# Fitting a nanobody to a helical face of an archaeal Tfx protein

A glutamate projected from a helix of the target, an archaeal Tfx family DNA-binding protein, and met histidine, asparagine, arginine and tyrosine side chains from the starting nanobody. All structures and outcomes here were computed, and none was tested by experiment.

Target sequence: MNTFLTPMQIKILELRAKGHTQAAIAGMLGTTRANISITEKRARKNVEKANATLDLFRKIGSPKVIEIKDGEDIFNVPKEVFSCATICNIKVKENTLSLIDKIKRSVPDKIQGRVVKEKIEITILKDGGVIIE

Starting nanobody: QVQLQESGGGLVQAGGSLRLSCAASGRISNINHMGWFRQAPGKEREFVAAVNVPYGRTYNADSVKGRFTISRDNAKNTVSLQMNSLKPEDTAVYYCAAIVFDDETEEVYKYWGQGTQVTVSS

Computed backbone of the complex, before any changes:
């Protein structure tokens, strides 16, 4: 299995997940606690970089954008989101109520009551996430 | 149930144009989108273009953007796909689709036409 983690990094993360302290792991592996600490820090940094790479890839992956125009009713937006997602074989990670709540929280300055006052862009990500701008 | 009747396929030379048409009948009041998918031999069915019925928004696959235009006749529940600058890789069976949102279950259903062959020769 190819990963960004070395075999030693994997072993240390596994032992940490089981609840062992860095000092205990140092004893198990015949090394210093300082060496375990440095190696774990590098392992976690590699995980952080991998997550950032995946987030960037999600945005590059040609998401579907729905433009909601001035005057439209936000309560009709979930129907279009779910229908568009189905066209693209994407299962949206929201329901009707959570989408409406997300619109109100994300772009409160672009709506008044149920009515859109300024163009809103809704991006459906391949992983089922939704971005509202 | 929704029934879809397609027309307009055929054989055309590269660079040419065709216009597909699709009429919907049956339980059409809940149709949220109408549009086209296509399937080339040995490939999966892929999205081409759709129009949102309530608001008229159109969506195109990147591969046909700028070349294909979808339009809808609201009075007749008919959608058309104008296909310009056709290429051999556009050769496929084109299927009309209707996307229905069920308000009670919040389920989305796809209904398909019979398909019409489009063949683009070099």
């Amino acid at each position: 299995m190819n990963t960004f983690l070395t075999p030693m990094q994997i072993k240390i993360l596994e032992l940490r997940a089981k609840g062992h302290t860095q000092a205990a792991i140092a004893g198990m592996l015949g090394t210093t606690r300082a060496n375990i600490s440095i190696t774990e820090k590098r392992a976690r940094k590699n995980v952080e970089k991998a997550n950032a790479t995946l987030d960037l890839f999600r945005k590059i992956g040609s998401p579907k954008v729905i433009e909601i125009k001035d005057g439209e009713d936000i309560f009709n937006v979930p129907k279009e989101v779910f229908s568009c997602a189905t066209i693209c074989n994407i299962k949206v990670k929201e329901n009707t109520l959570s989408l409406i709540d997300k619109i109100k929280r994300s772009v409160p300055d672009k709506i008044q009551g149920r009515v859109v006052k300024e163009k809103i862009e809704i991006t459906i990500l391949k992983d089922g996430g939704v971005i509202i701008e | 149930q929704v029934q879809l009747q397609e027309s307009g396929g055929g054989l055309v030379q590269a660079g040419g144009s065709l216009r597909l048409s699709c009429a919907a009948s049956g339980r059409i009041s809940n149709i949220n989108h109408m549009g086209w998918f296509r399937q080339a031999p040995g490939k999966e069915r892929e999205f081409v273009a759709a129009v949102n019925v309530p608001y008229g928004r159109t969506y195109n696959a990147d591969s046909v953007k700028g070349r294909f235009t979808i339009s809808r006749d609201n009075a007749k529940n008919t959608v058309s796909l104008q296909m310009n600058s056709l290429k051999p890789e556009d050769t496929a069976v084109y299927y009309c689709a209707a996307i229905v949102f069920d308000d009670e279950t919040e389920e989305v259903y796809k209904y398909w036409g019979q398909g019409t062959q489009v063949t683009v020769s070099s």

Numbering runs sequentially along each chain, without an antibody scheme. Each trial made two nanobody edits to the reference, the best design up to that point.

## CDR1 and its neighbouring loops

Trial 1 put serine in place of Asn32 and leucine in place of Ile99, and predicted affinity fell sharply. Asn32 had hydrogen-bonded to target Ser83, while Ile99 lay against target Ser83 and Ile87. The variant could not be placed reliably, leaving the cause unclear.

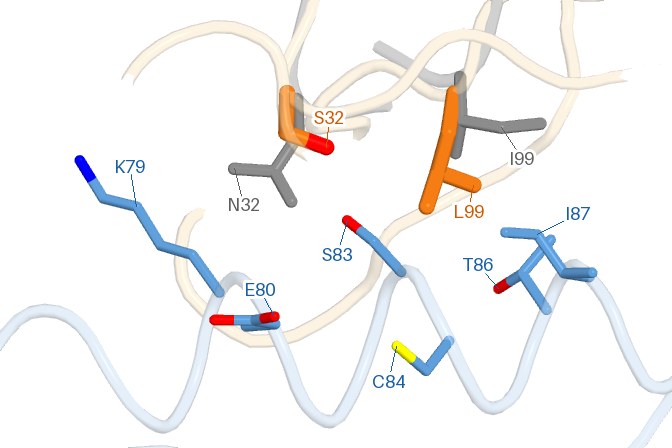
Ser32 and Leu99 overlaid on the reference pose near target Ser83 and Ile87, with old side chains gray, new ones orange and target residues blue. Here and below, any dashes link polar atoms that lie close in one sampled model; the text follows the consensus of the predictions, so the two can differ.

Trial 2, with glutamine in place of His33 and leucine in place of Ile99, ranked far worse. His33 had touched target Glu80, Ser83 and Ile87. Flexible, polar glutamine may have covered that partly greasy patch poorly, though no dependable pose emerged.

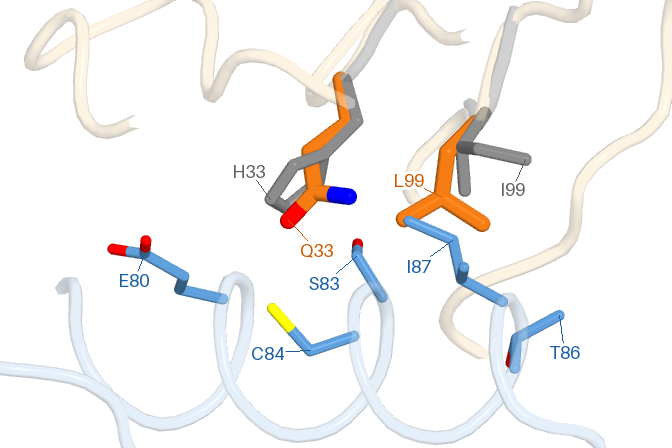
Gln33 and Leu99 overlaid on the reference pose near target Glu80, Ser83 and Ile87.

In trial 3, glutamine in place of Arg57 and methionine in place of Phe101 came out far behind in the prediction. Arg57 had formed salt bridges with target Glu72 and Glu80, which neutral glutamine cannot do. Phe101 had rested on target Lys79 and Phe82. The new contacts were uncertain.

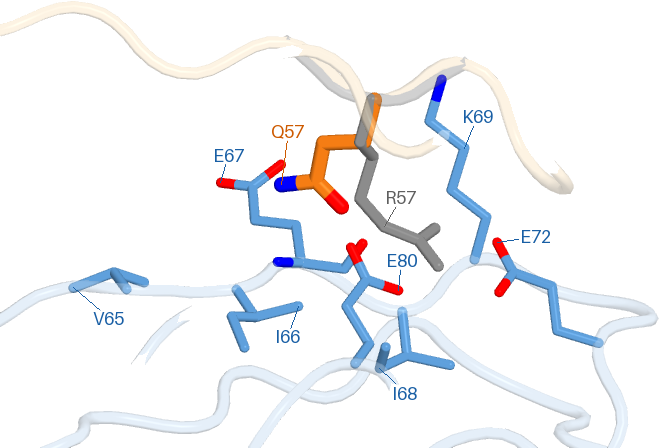
Gln57 overlaid on the reference pose near target Glu67, Glu72 and Glu80.

Trial 4 put serine in place of Asn32 and leucine in place of His33. It ranked better and became the reference. Ser32 kept the hydrogen bond to target Ser83, and Leu33 lay against target Ser83, Cys84 and Ile87, a patch that plausibly suited a nonpolar side chain. Elsewhere, binder Glu106 gained contacts with target Thr96, while binder Ile99 lost touch with Ile87.

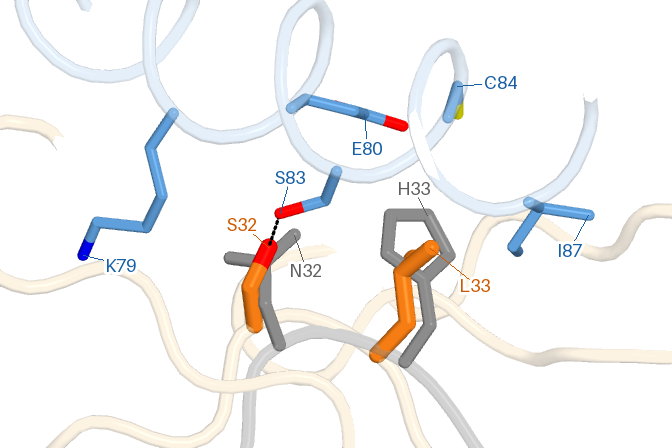
Ser32 and Leu33 beside target Ser83, Cys84 and Ile87.

## Around target Asn76 and Glu80

With glutamine in place of Leu33 and isoleucine in place of Tyr59, trial 5 was strongly disfavored by the calculation. Tyr59 had hydrogen-bonded to target Glu80 and touched Cys84. The pose was unresolved, but losing that hydroxyl or making position 33 polar could have hurt.

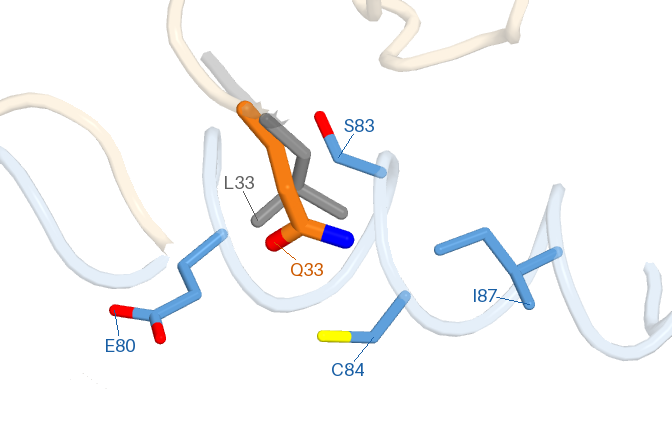
Gln33 overlaid on the reference pose near target Ser83, Cys84 and Ile87.

Trial 6 tried isoleucine in place of Leu33 and histidine in place of Tyr55, and ranked far worse. Tyr55 had leaned on target Glu72 and hydrogen-bonded to target Asn76 and the Asp73 backbone. No trustworthy pose emerged; histidine's shorter reach or isoleucine's different branching may have mattered.

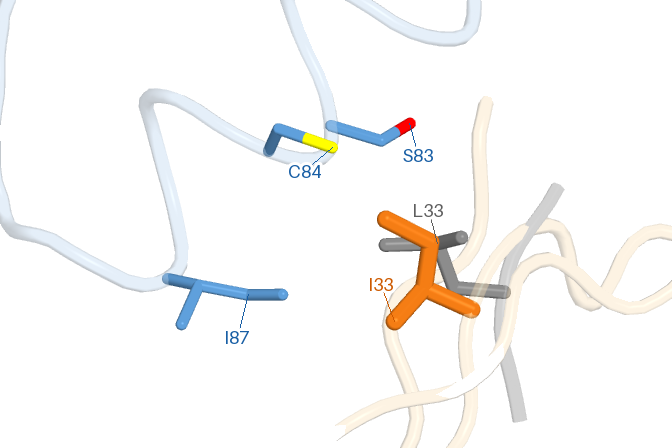
Ile33 beside target Ser83, Cys84 and Ile87.

In trial 7, glutamine in place of both Ser32 and Tyr55 left predicted affinity about level, and the reference stayed. Gln32 traded the bond to target Ser83 for contact with Lys79, while Gln55 kept only target Glu72. The lost hydrogen bonds thus seemed dispensable in this pairing.

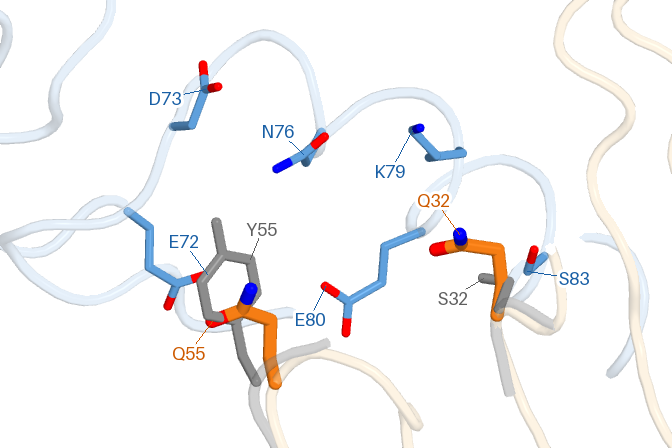
Gln32 and Gln55 among target Glu72, Asn76, Lys79 and Ser83.

## CDR2 and CDR3 on either side of the helix

Trial 8 put serine in place of Asn52 and glycine in place of Phe101, and predicted affinity fell steeply. Ser52 kept contact with target Glu80 and added a hydrogen bond. Gly101, however, lost target Phe82 and only grazed Lys79, so removing the aromatic ring was the likelier cause.

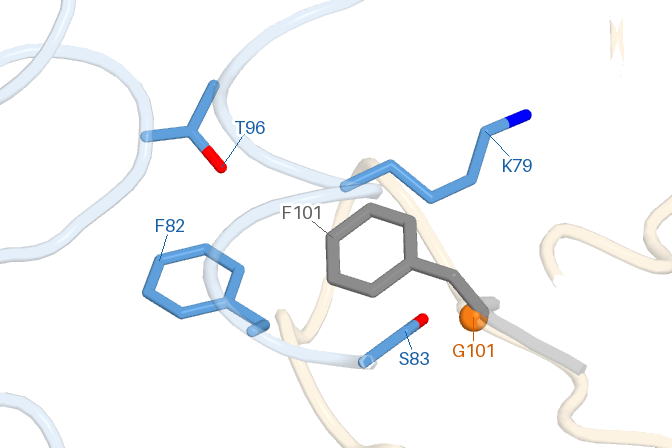
Gly101 beside target Lys79 and Phe82.

Tyrosine in place of Ser32 and glutamate in place of Tyr55 left trial 9 far behind in the prediction. The old residues had bonded to target Ser83 and Asn76, respectively. Bulk at 32 or a negative charge near target Glu72 and Asp73 may have interfered, but the pose was uncertain.

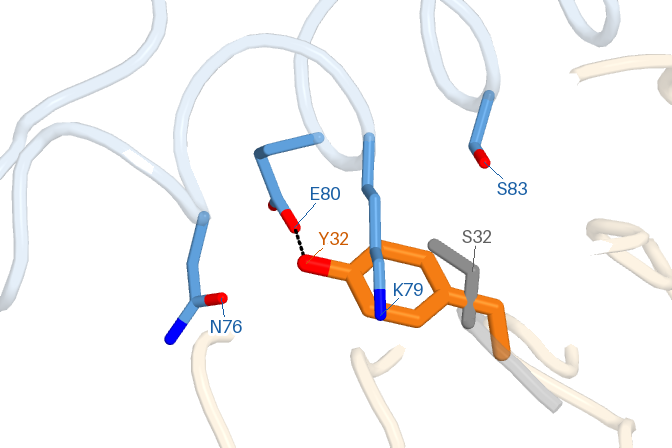
Tyr32 beside target Lys79, Glu80 and Ser83.

Trial 10, with lysine in place of both Arg57 and Tyr59, ranked far worse. Both originals had engaged target Glu80, and Arg57 also reached target Glu72 and the Glu67 backbone. No reliable pose formed, suggesting that positive charge could not substitute for arginine's branched donor group and tyrosine's ring together.

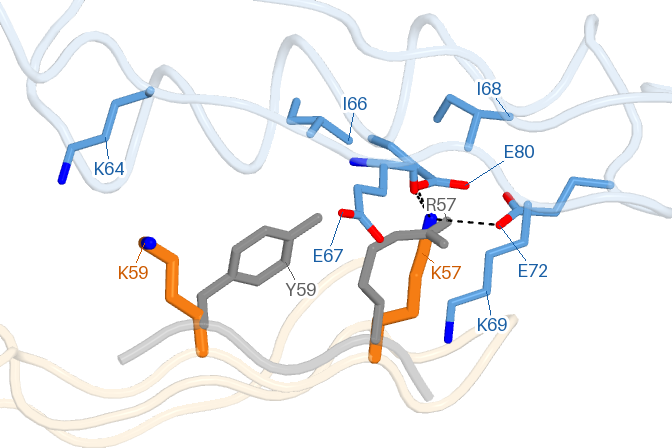
Lys57 and Lys59 near target Glu67, Glu72 and Glu80.

In trial 11, asparagine in place of Tyr55 and leucine in place of Glu106 were heavily disfavored by the calculation. Glu106 had hydrogen-bonded to target Thr96, which a leucine side chain cannot do, and asparagine may have fallen short of target Asn76. The variant's placement was unclear.

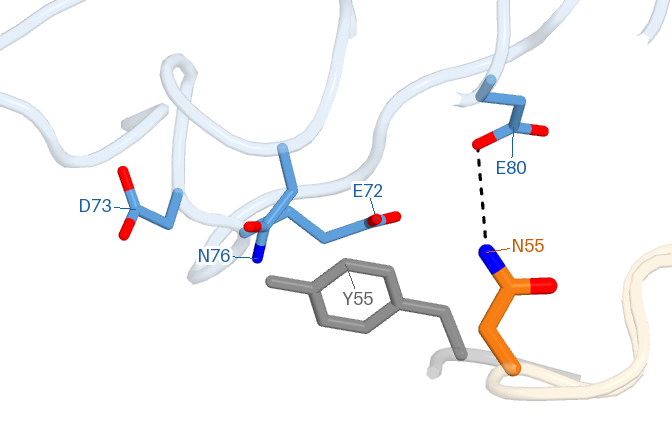
Asn55 near target Glu72, Asp73 and Asn76.

## CDR3 along target Phe82, Thr86 and Ile87

Trial 12 put leucine in place of Ile99 and methionine in place of Lys110. Predicted affinity rose, and both edits entered the reference. Leu99 kept target Ser83 and reached Ile87 as binder Leu33 let go of it. Met110 only brushed target Thr86, where lysine had rested. Leu99 had also appeared in trials 1 and 2, so its value may have depended on its neighbours.

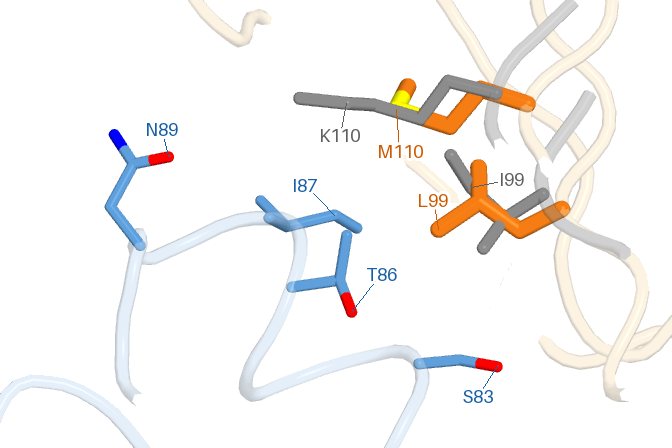
Leu99 and Met110 beside target Ser83, Thr86 and Ile87.

Trial 13, with isoleucine in place of both Leu99 and Phe101, ranked far worse. Neither the contacts with target Ser83 and Ile87 nor those with Lys79 and Phe82 could be modelled with confidence. Since earlier references had tolerated Ile99, losing the ring at 101 probably cost more.

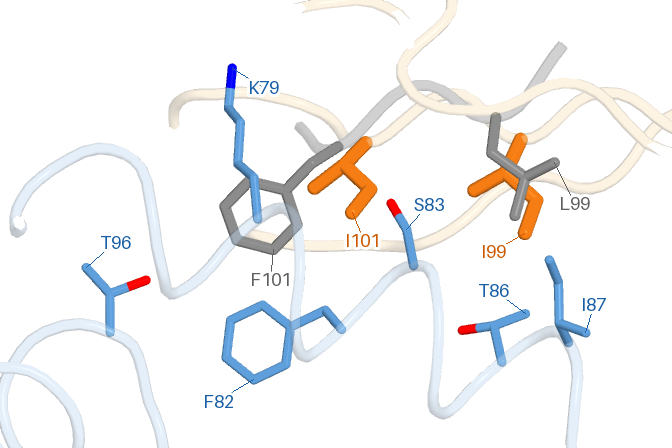
Ile99 and Ile101 near target Lys79, Phe82 and Ile87.

With leucine in place of Pro54 and tyrosine in place of Met110, trial 14 came out ahead in the prediction and became the reference. Leu54 reached target Asn76, whereas proline had made no lasting contact, and Tyr110 settled against target Thr86. Binder Ser32 also gained target Lys79. Either edit may have helped by covering more surface.

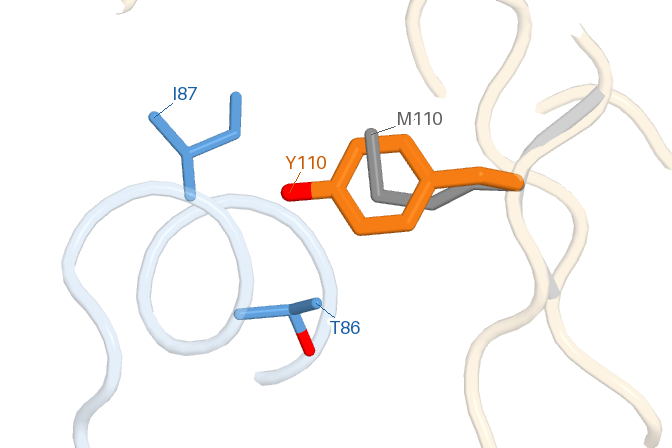
Tyr110 beside target Thr86 and Ile87.

## CDR2 between the target's strand and helix

Trial 15 put histidine in place of Tyr55 and serine in place of Arg57, and predicted affinity fell sharply. Besides forming its salt bridges, Arg57 had lain along target Ile66, Glu67 and Ile68. Small, neutral serine presumably could do neither job, although no firm pose showed this.

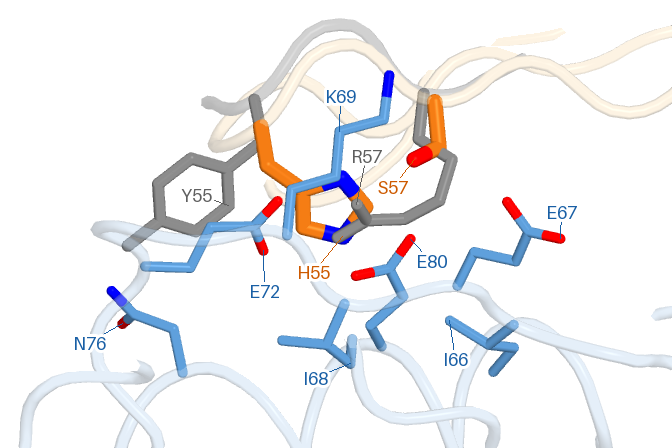
His55 and Ser57 overlaid on the reference pose near target Glu67, Glu72 and Glu80.

In trial 16, alanine in place of Leu33 and lysine in place of Tyr59 ranked far worse. Leu33 had touched target Ser83, and Tyr59 had covered target Lys64, Ile66 and Cys84. The new pose was doubtful, but lost packing and repulsion from Lys64 were plausible causes.

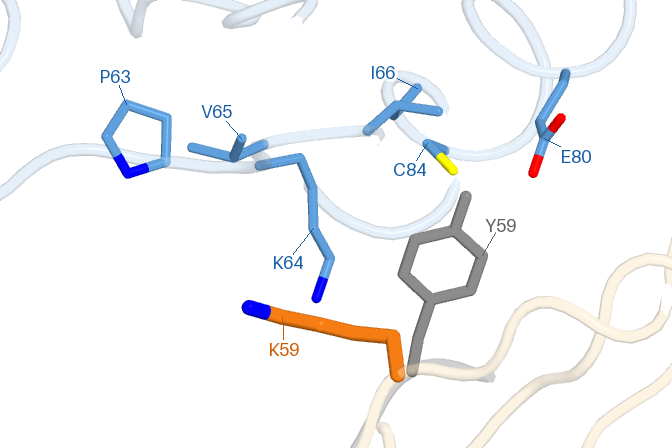
Lys59 overlaid on the reference pose near target Lys64, Ile66 and Glu80.

Serine in place of Leu54 and histidine in place of Tyr55 put trial 17 behind in the prediction. Both positions lost target Asn76, with His55 retaining only Glu72, and binder Arg57 slipped off target Ile66 and Ile68. The smaller side chains apparently loosened this edge.

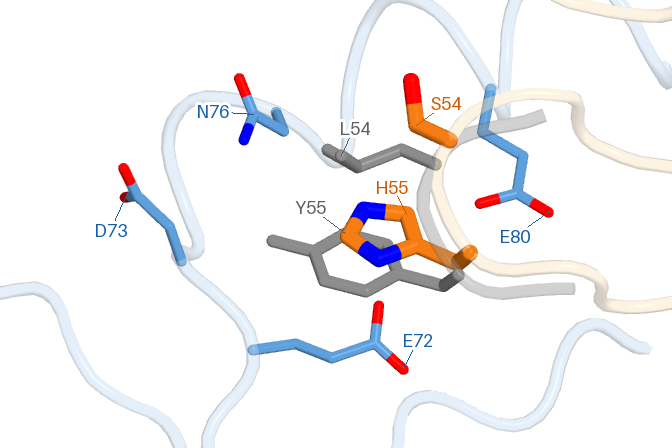
Ser54 and His55 near target Glu72, Asp73 and Asn76.

Trial 18, with methionine in place of Leu33 and asparagine in place of Tyr55, ranked worse. Met33 added target Cys84 and Ile87, while Asn55 exchanged tyrosine's contacts for a hydrogen bond to target Glu80. Binder Asn52 and Arg57 lost packing, and together the losses may have outweighed the gains.

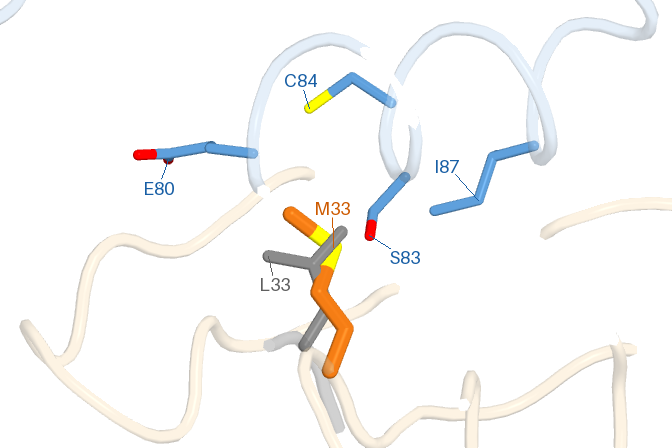
Met33 beside target Ser83, Cys84 and Ile87.

## The whole interface

The best design came from trial 14 and ranked far better than the start. It carried Ser32, Leu33, Leu54, Leu99 and Tyr110 in a confidently predicted interface.

Final nanobody: QVQLQESGGGLVQAGGSLRLSCAASGRISNISLMGWFRQAPGKEREFVAAVNVLYGRTYNADSVKGRFTISRDNAKNTVSLQMNSLKPEDTAVYYCAALVFDDETEEVYYYWGQGTQVTVSS

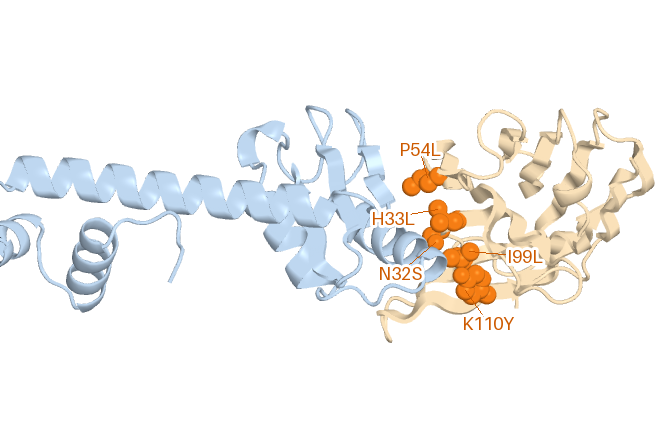
The final complex, with the target pale blue, the binder pale orange and changed side chains as orange spheres.

The predictions favored keeping three binder anchors: arginine at 57 between target Glu72 and Glu80, tyrosine at 59 bonded to Glu80, and phenylalanine at 101 over target Lys79 and Phe82. Every trial replacing one fell far behind, although paired edits prevented assigning individual blame.

Around them, the calculation preferred serine at 32 and leucines at 33 and 99 around target Ser83 and Ile87, leucine at 54 against target Asn76, and tyrosine at 110 against target Thr86. Binder Tyr55 was never bettered, though glutamine held level in one pairing. Framework Phe37 and Phe47 covered Ile87 and went untested. The changes to avoid, on these predictions, were shrinking the anchors or swapping in lysine, and probably placing glutamine at 33 or removing binder Glu106's hydrogen bonds to target Thr96.